Mutating a nanobody against a DUF1311 protein

The target is a DUF1311 domain-containing protein from Xenorhabdus szentirmaii, possibly one domain of it: MSNINYEYKGDEKLRKEYIHKLKLAQRAWISFRDKNCDVKAFQIESQSQTYETLINDCKNKMTLARIEEIKELK

The starting binder is a 126-residue nanobody: EVQLVESGGGLVQAGDSLRLSCTASGRSISDDIVAWFRQAPGKEREFVSVILVSIGIADYADSVRGRFSISADSAKNTVYLQMNSLKPEDTAVYYCAVEKEEEDSVGFEEEDYDHWGQGTQVTVSS

The predicted pose of the binder on its target:
């Protein structure tokens, strides 16, 4: 929503570089999140409603924790 | 494959506010990087704002910083652009787009994006 790292206000080059690094980190983290949640749901029937629920719950919990982690980078 | 539809454009007067919507279909954009670009008549398409939807981090072109605000509602698969204190120079067709998943993509140039909406016209009279 808002810019969470305002130390880079007024320096366009550093701000863009920070956003680029954060983007790369976030894309890698999303890949990790998905694979991690696949491991947690491994023993559950992949076409079942239980599997879908477990996967979604895992992703939501990890994403909420990630958002808090990003806030602490300030 | 994601499909994007912009809405909310119109004719307003200088100083007015307007809220644009970019609704995605075909898949979720909750893990995507979504941007707004705009193109004034006779000019190249230029960056306006970007959001990393998964974590809500945003950035803006200097010309709109402090006046425009980008946000996302993942439940509605929609990205918004709140435009306040509109000026005649904000007149343009506004496009939303989803960034390519490439390591060299910085996300501030139109060639960094590969899925585009058809645009919505915003006209600001003096």
């Amino acid at each position: 929503m808002s810019n969470i790292n305002y130390e880079y206000k007024g320096d366009e080059k550093l701000r863009k570089e920070y956003i680029h690094k954060l983007k790369l980190a976030q894309r890698a983290w999303i890949s990790f999140r998905d694979k991690n949640c696949d491991v947690k749901a491994f023993q559950i029937e992949s076409q079942s409603q239980t599997y879908e629920t477990l996967i979604n719950d895992c992703k939501n919990k990890m994403t909420l924790a990630r958002i808090e982690e990003i806030k602490e980078l300030k | 494959e994601v499909q994007l539809v912009e809405s909310g454009g119109g004719l307003v007067q200088a100083g007015d506010s307007l809220r644009l919507s970019c609704t995605a279909s075909g898949r979720s954009i909750s893990d995507d990087i979504v941007a707004w670009f705009r193109q004034a008549p006779g000019k190249e398409r230029e960056f306006v704002s970007v959001i990393l939807v998964s974590i809500g981090i945003a950035d803006y072109a200097d010309s709109v910083r402090g006046r425009f605000s980008i946000s996302a509602d993942s439940a509605k698969n929609t990205v918004y652009l709140q435009m306040n204190s509109l000026k005649p120079e904000d007149t343009a067709v506004y496009y939303c787009a989803v960034e390519k998943e490439e390591e060299d993509s910085v996300g501030f140039e139109e060639e960094d994006y590969d899925h585009w909406g058809q645009g919505t016209q915003v006209t600001v009279s003096s």

The site is mostly helical. Target residues I19, L22, I30, I67 and I70 offer hydrophobic surface, beside the polar Q26 and the positively charged R15, K16, K23, R27 and R33. The binder meets the site mainly with its three CDR loops. Numbering is sequential along each chain and follows no antibody scheme.

All structures and outcomes here are computed, and none comes from an experiment. Each mutant is built on the running best, initially the starting binder, and compared with it.

1. What do L52W and E103R do together? Binder L52, in CDR2, packs against target L22 and K23, while E103, in CDR3, grazes target H20 and L24. The pair is predicted to be damaging and is dropped. The mutant has no reliable placement, so its contacts are unknown. Tryptophan may be too bulky, or arginine may be repelled by this positive surface.

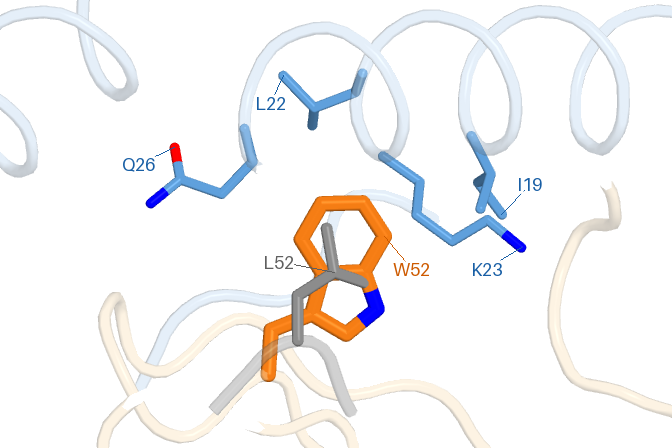
L52W near target I19, L22, K23 and Q26, with the old side chain gray, the new one orange and target residues blue. The close-ups each come from a single predicted structure, whose polar contacts are dashed; the text follows the consensus of the predictions, so the two can differ.

2. How does S105T fare? In CDR3, S105 makes a backbone hydrogen bond to target K23. The mutation is predicted to be neutral and is not kept. Threonine retains that bond and adds another to K23. The backbone contact may be what matters, and either residue supplies it.

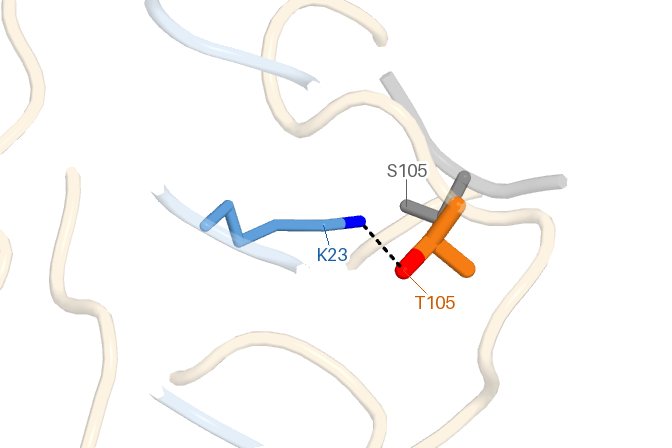
S105T beside target K23.

3. What follows from A58M? This CDR2 alanine only brushes target M1 and S2. Methionine is predicted to be tolerated, leaving the running best unchanged. It finds no lasting contact, and binder framework residue R65 stops packing on target R15. Position 58 probably contributes little to the interface.

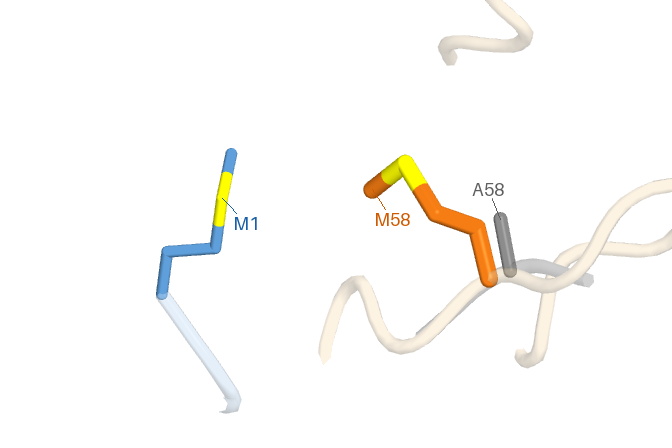
A58M near target M1.

4. What is the effect of E103V? The binder's glutamate lies at the fringe of target H20 and L24. The prediction is neutral, so E103 stays. Valine just reaches L24, and binder E101 gains a backbone hydrogen bond to target R27. The charge at 103 appears dispensable.

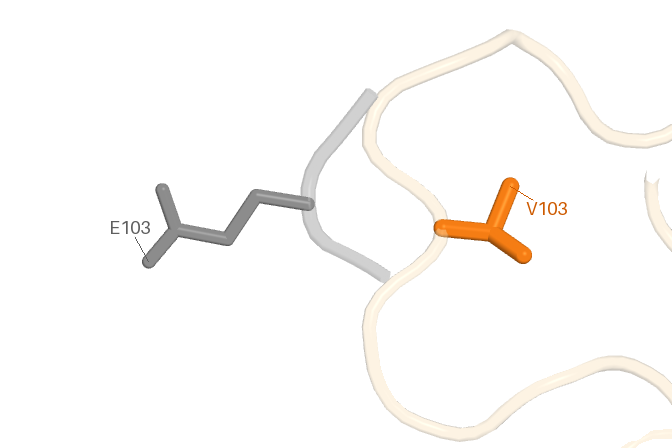
E103V with the old binder laid onto the new pose and no target residue close enough to draw.

5. How does the shorter acid of E99D compare? In CDR3, E99 packs on target K23 and forms salt bridges with K23 and R27. The swap is predicted to be tolerated but is not adopted. Aspartate keeps the bridges without the packing. Binder S105 gains a hydrogen bond to K23, while I33, in CDR1, loses its packing on R27. Charge probably counts for more than length here.

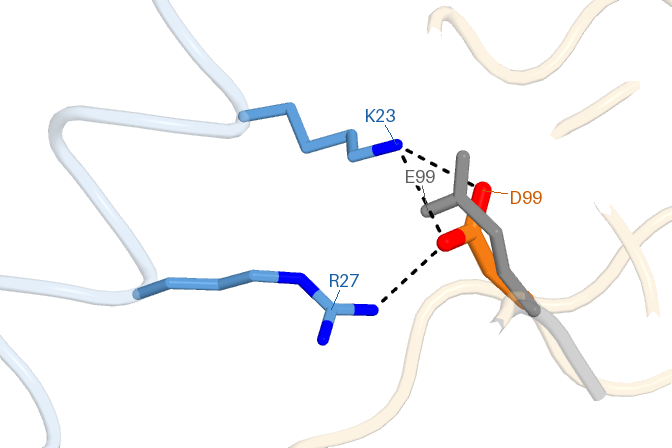
E99D with target K23 and R27.

6. What happens with F108E? The CDR3 phenylalanine rests on target K16 and I19. Glutamate is predicted to be neutral, and F108 remains. The new side chain gives up I19 but packs on K16 and forms a salt bridge with it, plausibly trading hydrophobic contact for a charge pair of similar worth.

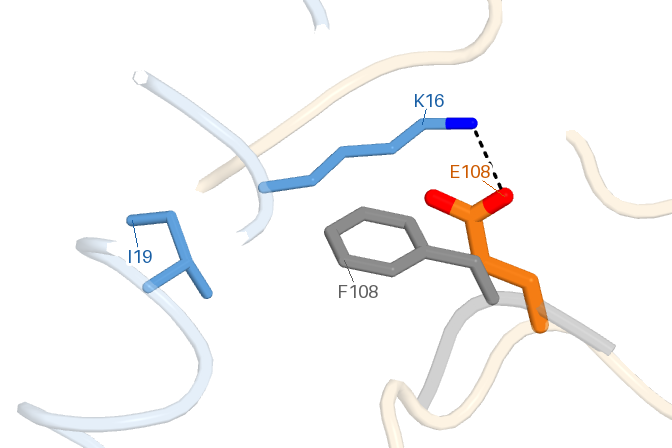
F108E with target K16 and I19.

7. What does S54Y do? The small CDR2 serine hydrogen-bonds to target Q26. This mutation is predicted to be deleterious and is discarded. No dependable pose emerges, but a likely explanation is that the large ring cannot fit where serine sits against the helices.

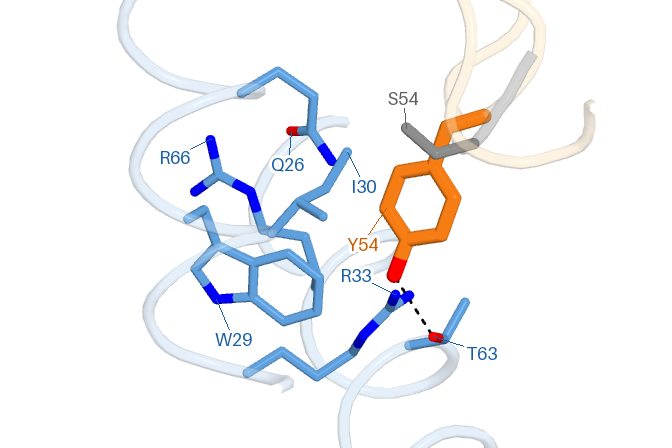
S54Y among target Q26, W29, I30, R33, T63 and R66.

8. What comes of G56E with G107D? Binder G56, in CDR2, skims target S2, and G107, in CDR3, skims target K23. Together the acids are predicted to be tolerated, and neither is carried forward. E56 packs on target M1 and forms a hydrogen bond with S2, backbone to backbone, while D107 makes a salt bridge with target K16. Binder D104 gains a backbone bond to target H20 and V106 packs on K16, but F108 loses K16 and I19. The gains and losses may cancel.

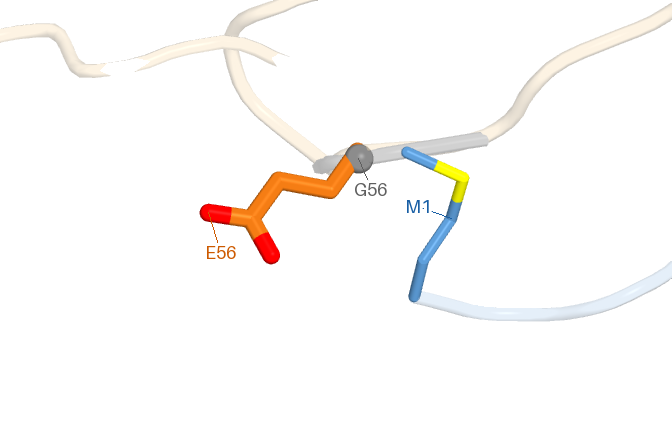
G56E beside target M1.

9. How do E101R and E102Q fare? In CDR3, E101 packs on target R27 and forms a salt bridge with it, while E102 has only a glancing contact with target K23. The pair is predicted to be neutral and is set aside. R101 now puts a like charge near R27, and Q102 has no steady partner. The contacts do not explain why this costs so little.

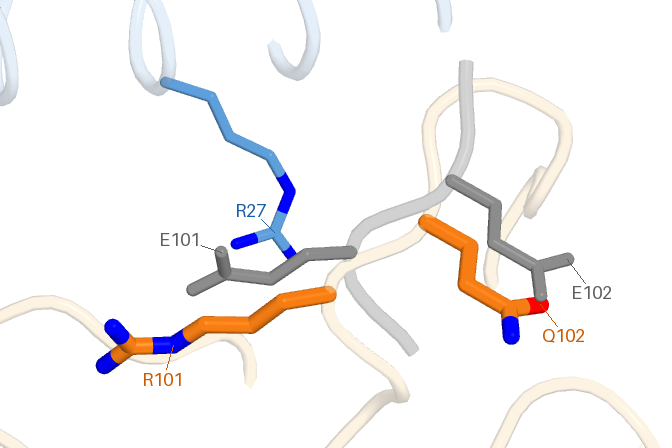
E101R and E102Q with target R27.

10. What about S54G with S105R? Binder S54 hydrogen-bonds to target Q26, and the S105 backbone to target K23. The combination is predicted to be damaging, so both serines stay. Glycine loses the Q26 bond and only grazes target T63 and I67, while R105 makes backbone bonds to H20 and K23. Binder R65 gains a hydrogen bond to target N5, and I33 comes off R27. An unfilled space at 54 or added positive charge at 105 could be responsible.

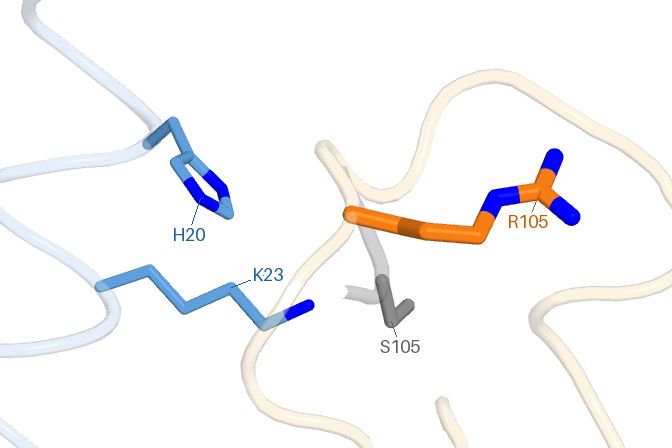
S105R with target H20 and K23.

11. What do S54T and I57V do in CDR2? Binder S54 bonds to target Q26, and I57 packs on target I4, L22 and I70. The pair is predicted to be advantageous and becomes the running best. T54 trades the hydrogen bond for light contact with target Q26, W29, I30, R33, T63 and I67. V57 keeps I4 and L22 but not I70, and binder E102 gains a backbone bond to target K23. Adding a methyl group at one position and removing one at the other may seat the loop better, though neither mutation can be credited alone.

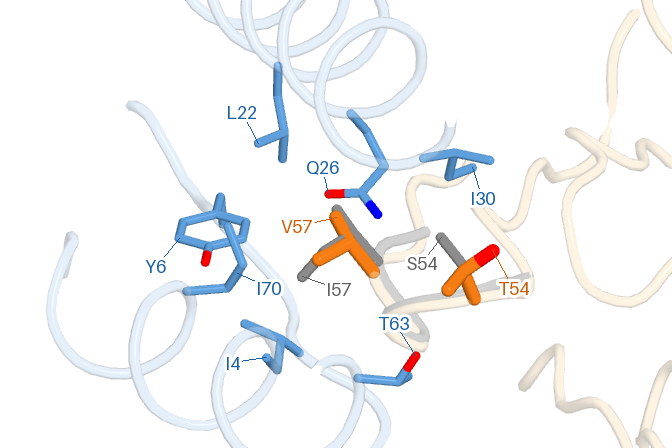
I57V and S54T with target I4, Y6, L22, Q26, I30, T63 and I70.

12. What follows from L52K and V57H? Both binder residues pack on target L22, and V57 also meets target I4. This mutant is predicted to be severely deleterious and is dropped. Its position on the target is uncertain. Both mutations bring polar groups to a hydrophobic patch, and lysine adds positive charge near target K23, so either could be the cause.

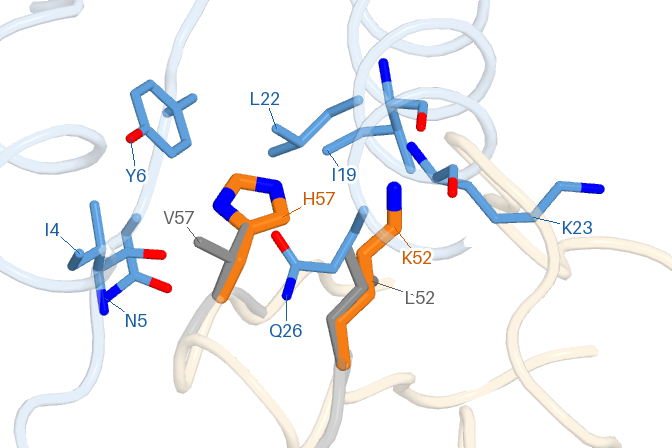
V57H and L52K laid onto the earlier design's pose, with target I4, N5, Y6, I19, L22, K23 and Q26.

13. How does L52F with S105N compare? Binder L52 packs on target L22, and S105 holds target K23 through its backbone. Predicted to be beneficial, this mutant is the new running best. F52 spreads across target I19, L22, K23 and Q26, although binder I55 loses L22. N105 keeps the backbone bond. The ring's broader packing is the likelier source of the gain, but it is not tested alone.

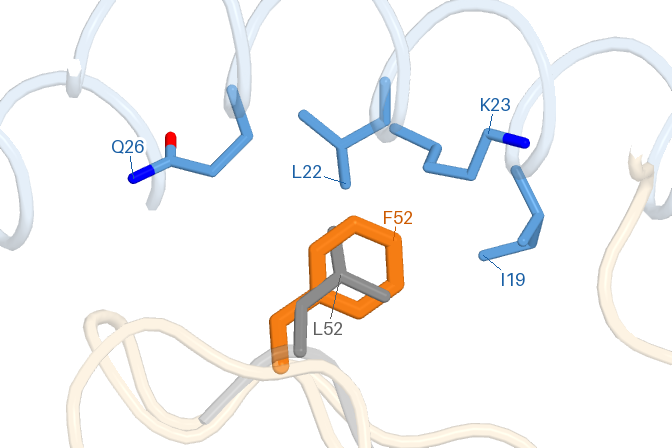
L52F with target I19, L22, K23 and Q26.

14. What is the effect of D104M and F108I? In CDR3, D104 brushes target H20, and F108 packs on target K16 and I19. The pair is predicted to be deleterious and is not kept. M104 still only brushes H20, and I108 retains K16 but loses I19. Binder V106 comes off H20, while E109 gains a salt bridge with K16. Lost packing may contribute, but F108E gives up I19 without penalty, so removing the acid at 104 may matter too.

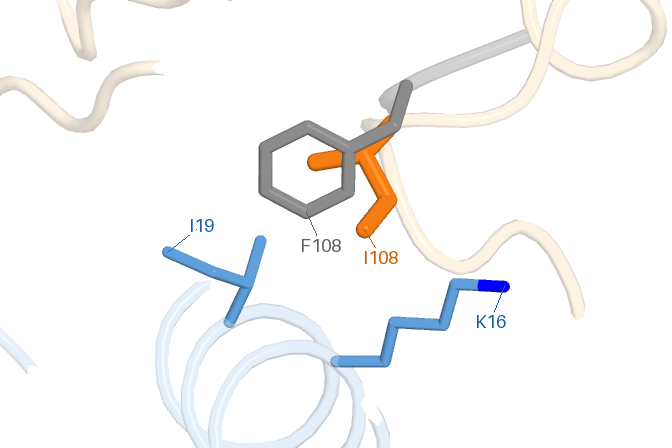
F108I with target K16 and I19.

15. What happens with F52V and E103W? Binder F52 covers target I19, L22, K23 and Q26, while E103 now packs on target L24 and makes a backbone bond to H20. The mutant is predicted to be highly damaging and is discarded. V52 reaches only Q26, and W103 merely skims H20 and L24. Binder E101 loses its packing and salt bridge with target R27, and I55 shifts from target I67 to L22. New backbone bonds, from binder K100 to R27 and N105 to H20, do not compensate. Valine probably underfills the site, though tryptophan may also disturb CDR3.

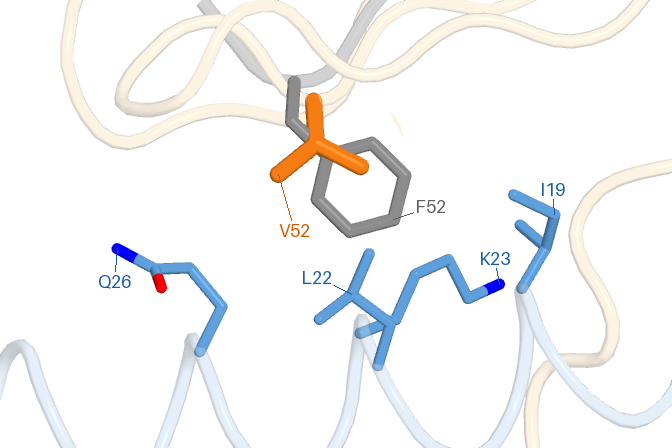
F52V with target I19, L22, K23 and Q26.

16. What does G107L do? This CDR3 glycine has no lasting contact with the target. Leucine is predicted to be advantageous and joins the running best. It packs on target I19 and K23, and binder E103 gains a backbone bond to K23, though V106 leaves target H20. Leucine probably covers vacant nonpolar surface, including the hydrocarbon stem of the lysine. The earlier aspartate here pairs with K16 instead, in a mutant with no net gain.

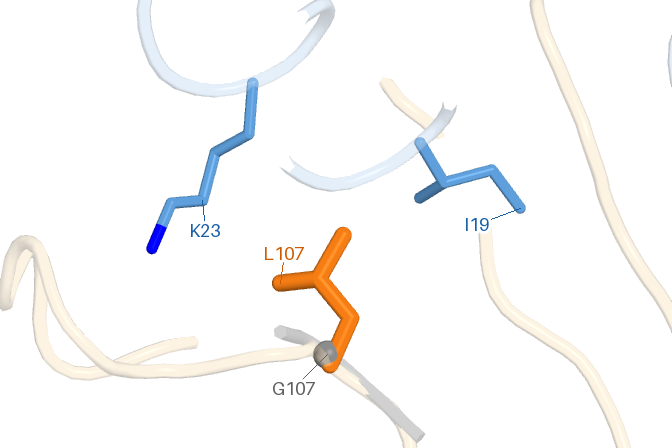
G107L with target I19 and K23.

17. What comes of F52Y and F108Y, each adding a hydroxyl? Binder F52 packs on target I19, L22, K23 and Q26, and F108 on target K16 and I19. The pair is predicted to be damaging, so both phenylalanines remain. Y108 keeps the same partners. Y52 exchanges packing on I19 for hydrogen bonds to the backbone of I19 and K23. These may not repay the cost of burying a hydroxyl, although the two mutations cannot be separated.

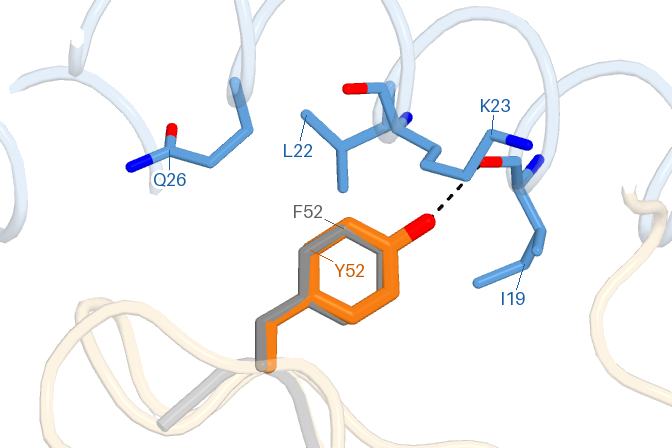
F52Y with target I19, L22, K23 and Q26.

18. How do T54S and F108I fare? Binder T54 lightly touches target Q26, W29, I30, R33, T63 and I67, while F108 rests on target K16 and I19. The prediction is deleterious, and the running best stands. S54 recovers the Q26 hydrogen bond, but I108 only grazes K16. In the binder framework, R65 loses target N5, and D62 gains a salt bridge with target R15 while nearing the like charge of target E12. Poorer packing at either mutated position could explain the result.

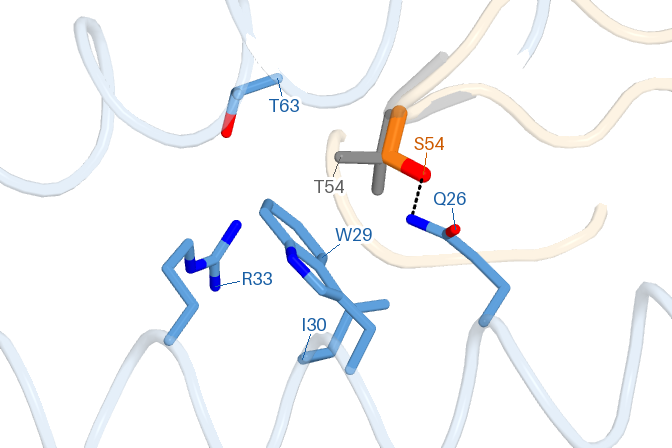
T54S with target Q26, W29, I30, R33 and T63.

The overall best is mutant 16, carrying L52F, S54T, I57V, S105N and G107L. It is predicted to be strongly advantageous relative to the start, with moderate confidence in its modelled interface.

Its sequence is: EVQLVESGGGLVQAGDSLRLSCTASGRSISDDIVAWFRQAPGKEREFVSVIFVTIGVADYADSVRGRFSISADSAKNTVYLQMNSLKPEDTAVYYCAVEKEEEDNVLFEEEDYDHWGQGTQVTVSS

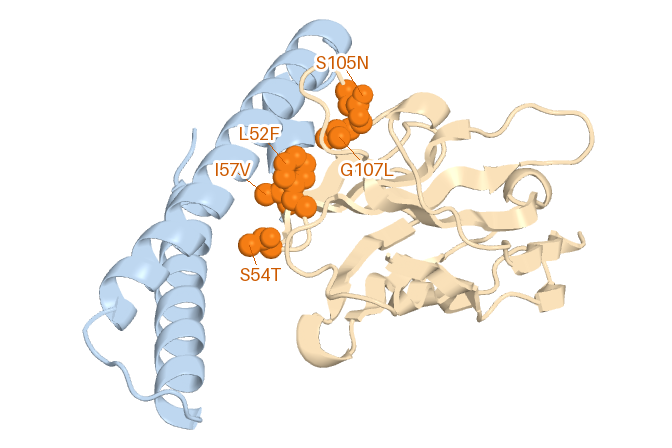
The final complex, with the target pale blue, the binder pale orange and side chains that differ from the start as orange spheres.

What does this target want from a binder? The predictions favor nonpolar packing around target I19, L22 and the stem of K23. Binder phenylalanine at 52 and leucine at 107 supply it, with valine at 57 on target I4 and L22, isoleucine at 55 on Q26, I67 and I70, and isoleucine at 33 on K23 and R27. At 54 they favor a small side chain, with threonine in the best design. Of the adopted mutations, only G107L shows its predicted benefit in isolation.

Around this core, binder acids meet the target's positive charges: D31 with R33, D59 with R15, and E99 and E101 with R27, E99 also reaching K23. Either acid serves at 99, and the E101 bridge appears dispensable. CDR3 residues 102, 103 and 105 hold target K23 through backbone bonds, and serine, threonine or asparagine fits at 105. Position 108 accepts phenylalanine or, on the starting binder, glutamate beside target K16.

The predictions argue against tyrosine at 54. More tentatively, since these mutations come in pairs, they disfavor glycine at 54, histidine at 57, isoleucine at 108, and tryptophan, lysine, valine or tyrosine at 52. An added hydrogen bond or salt bridge is not by itself a sign of a better design.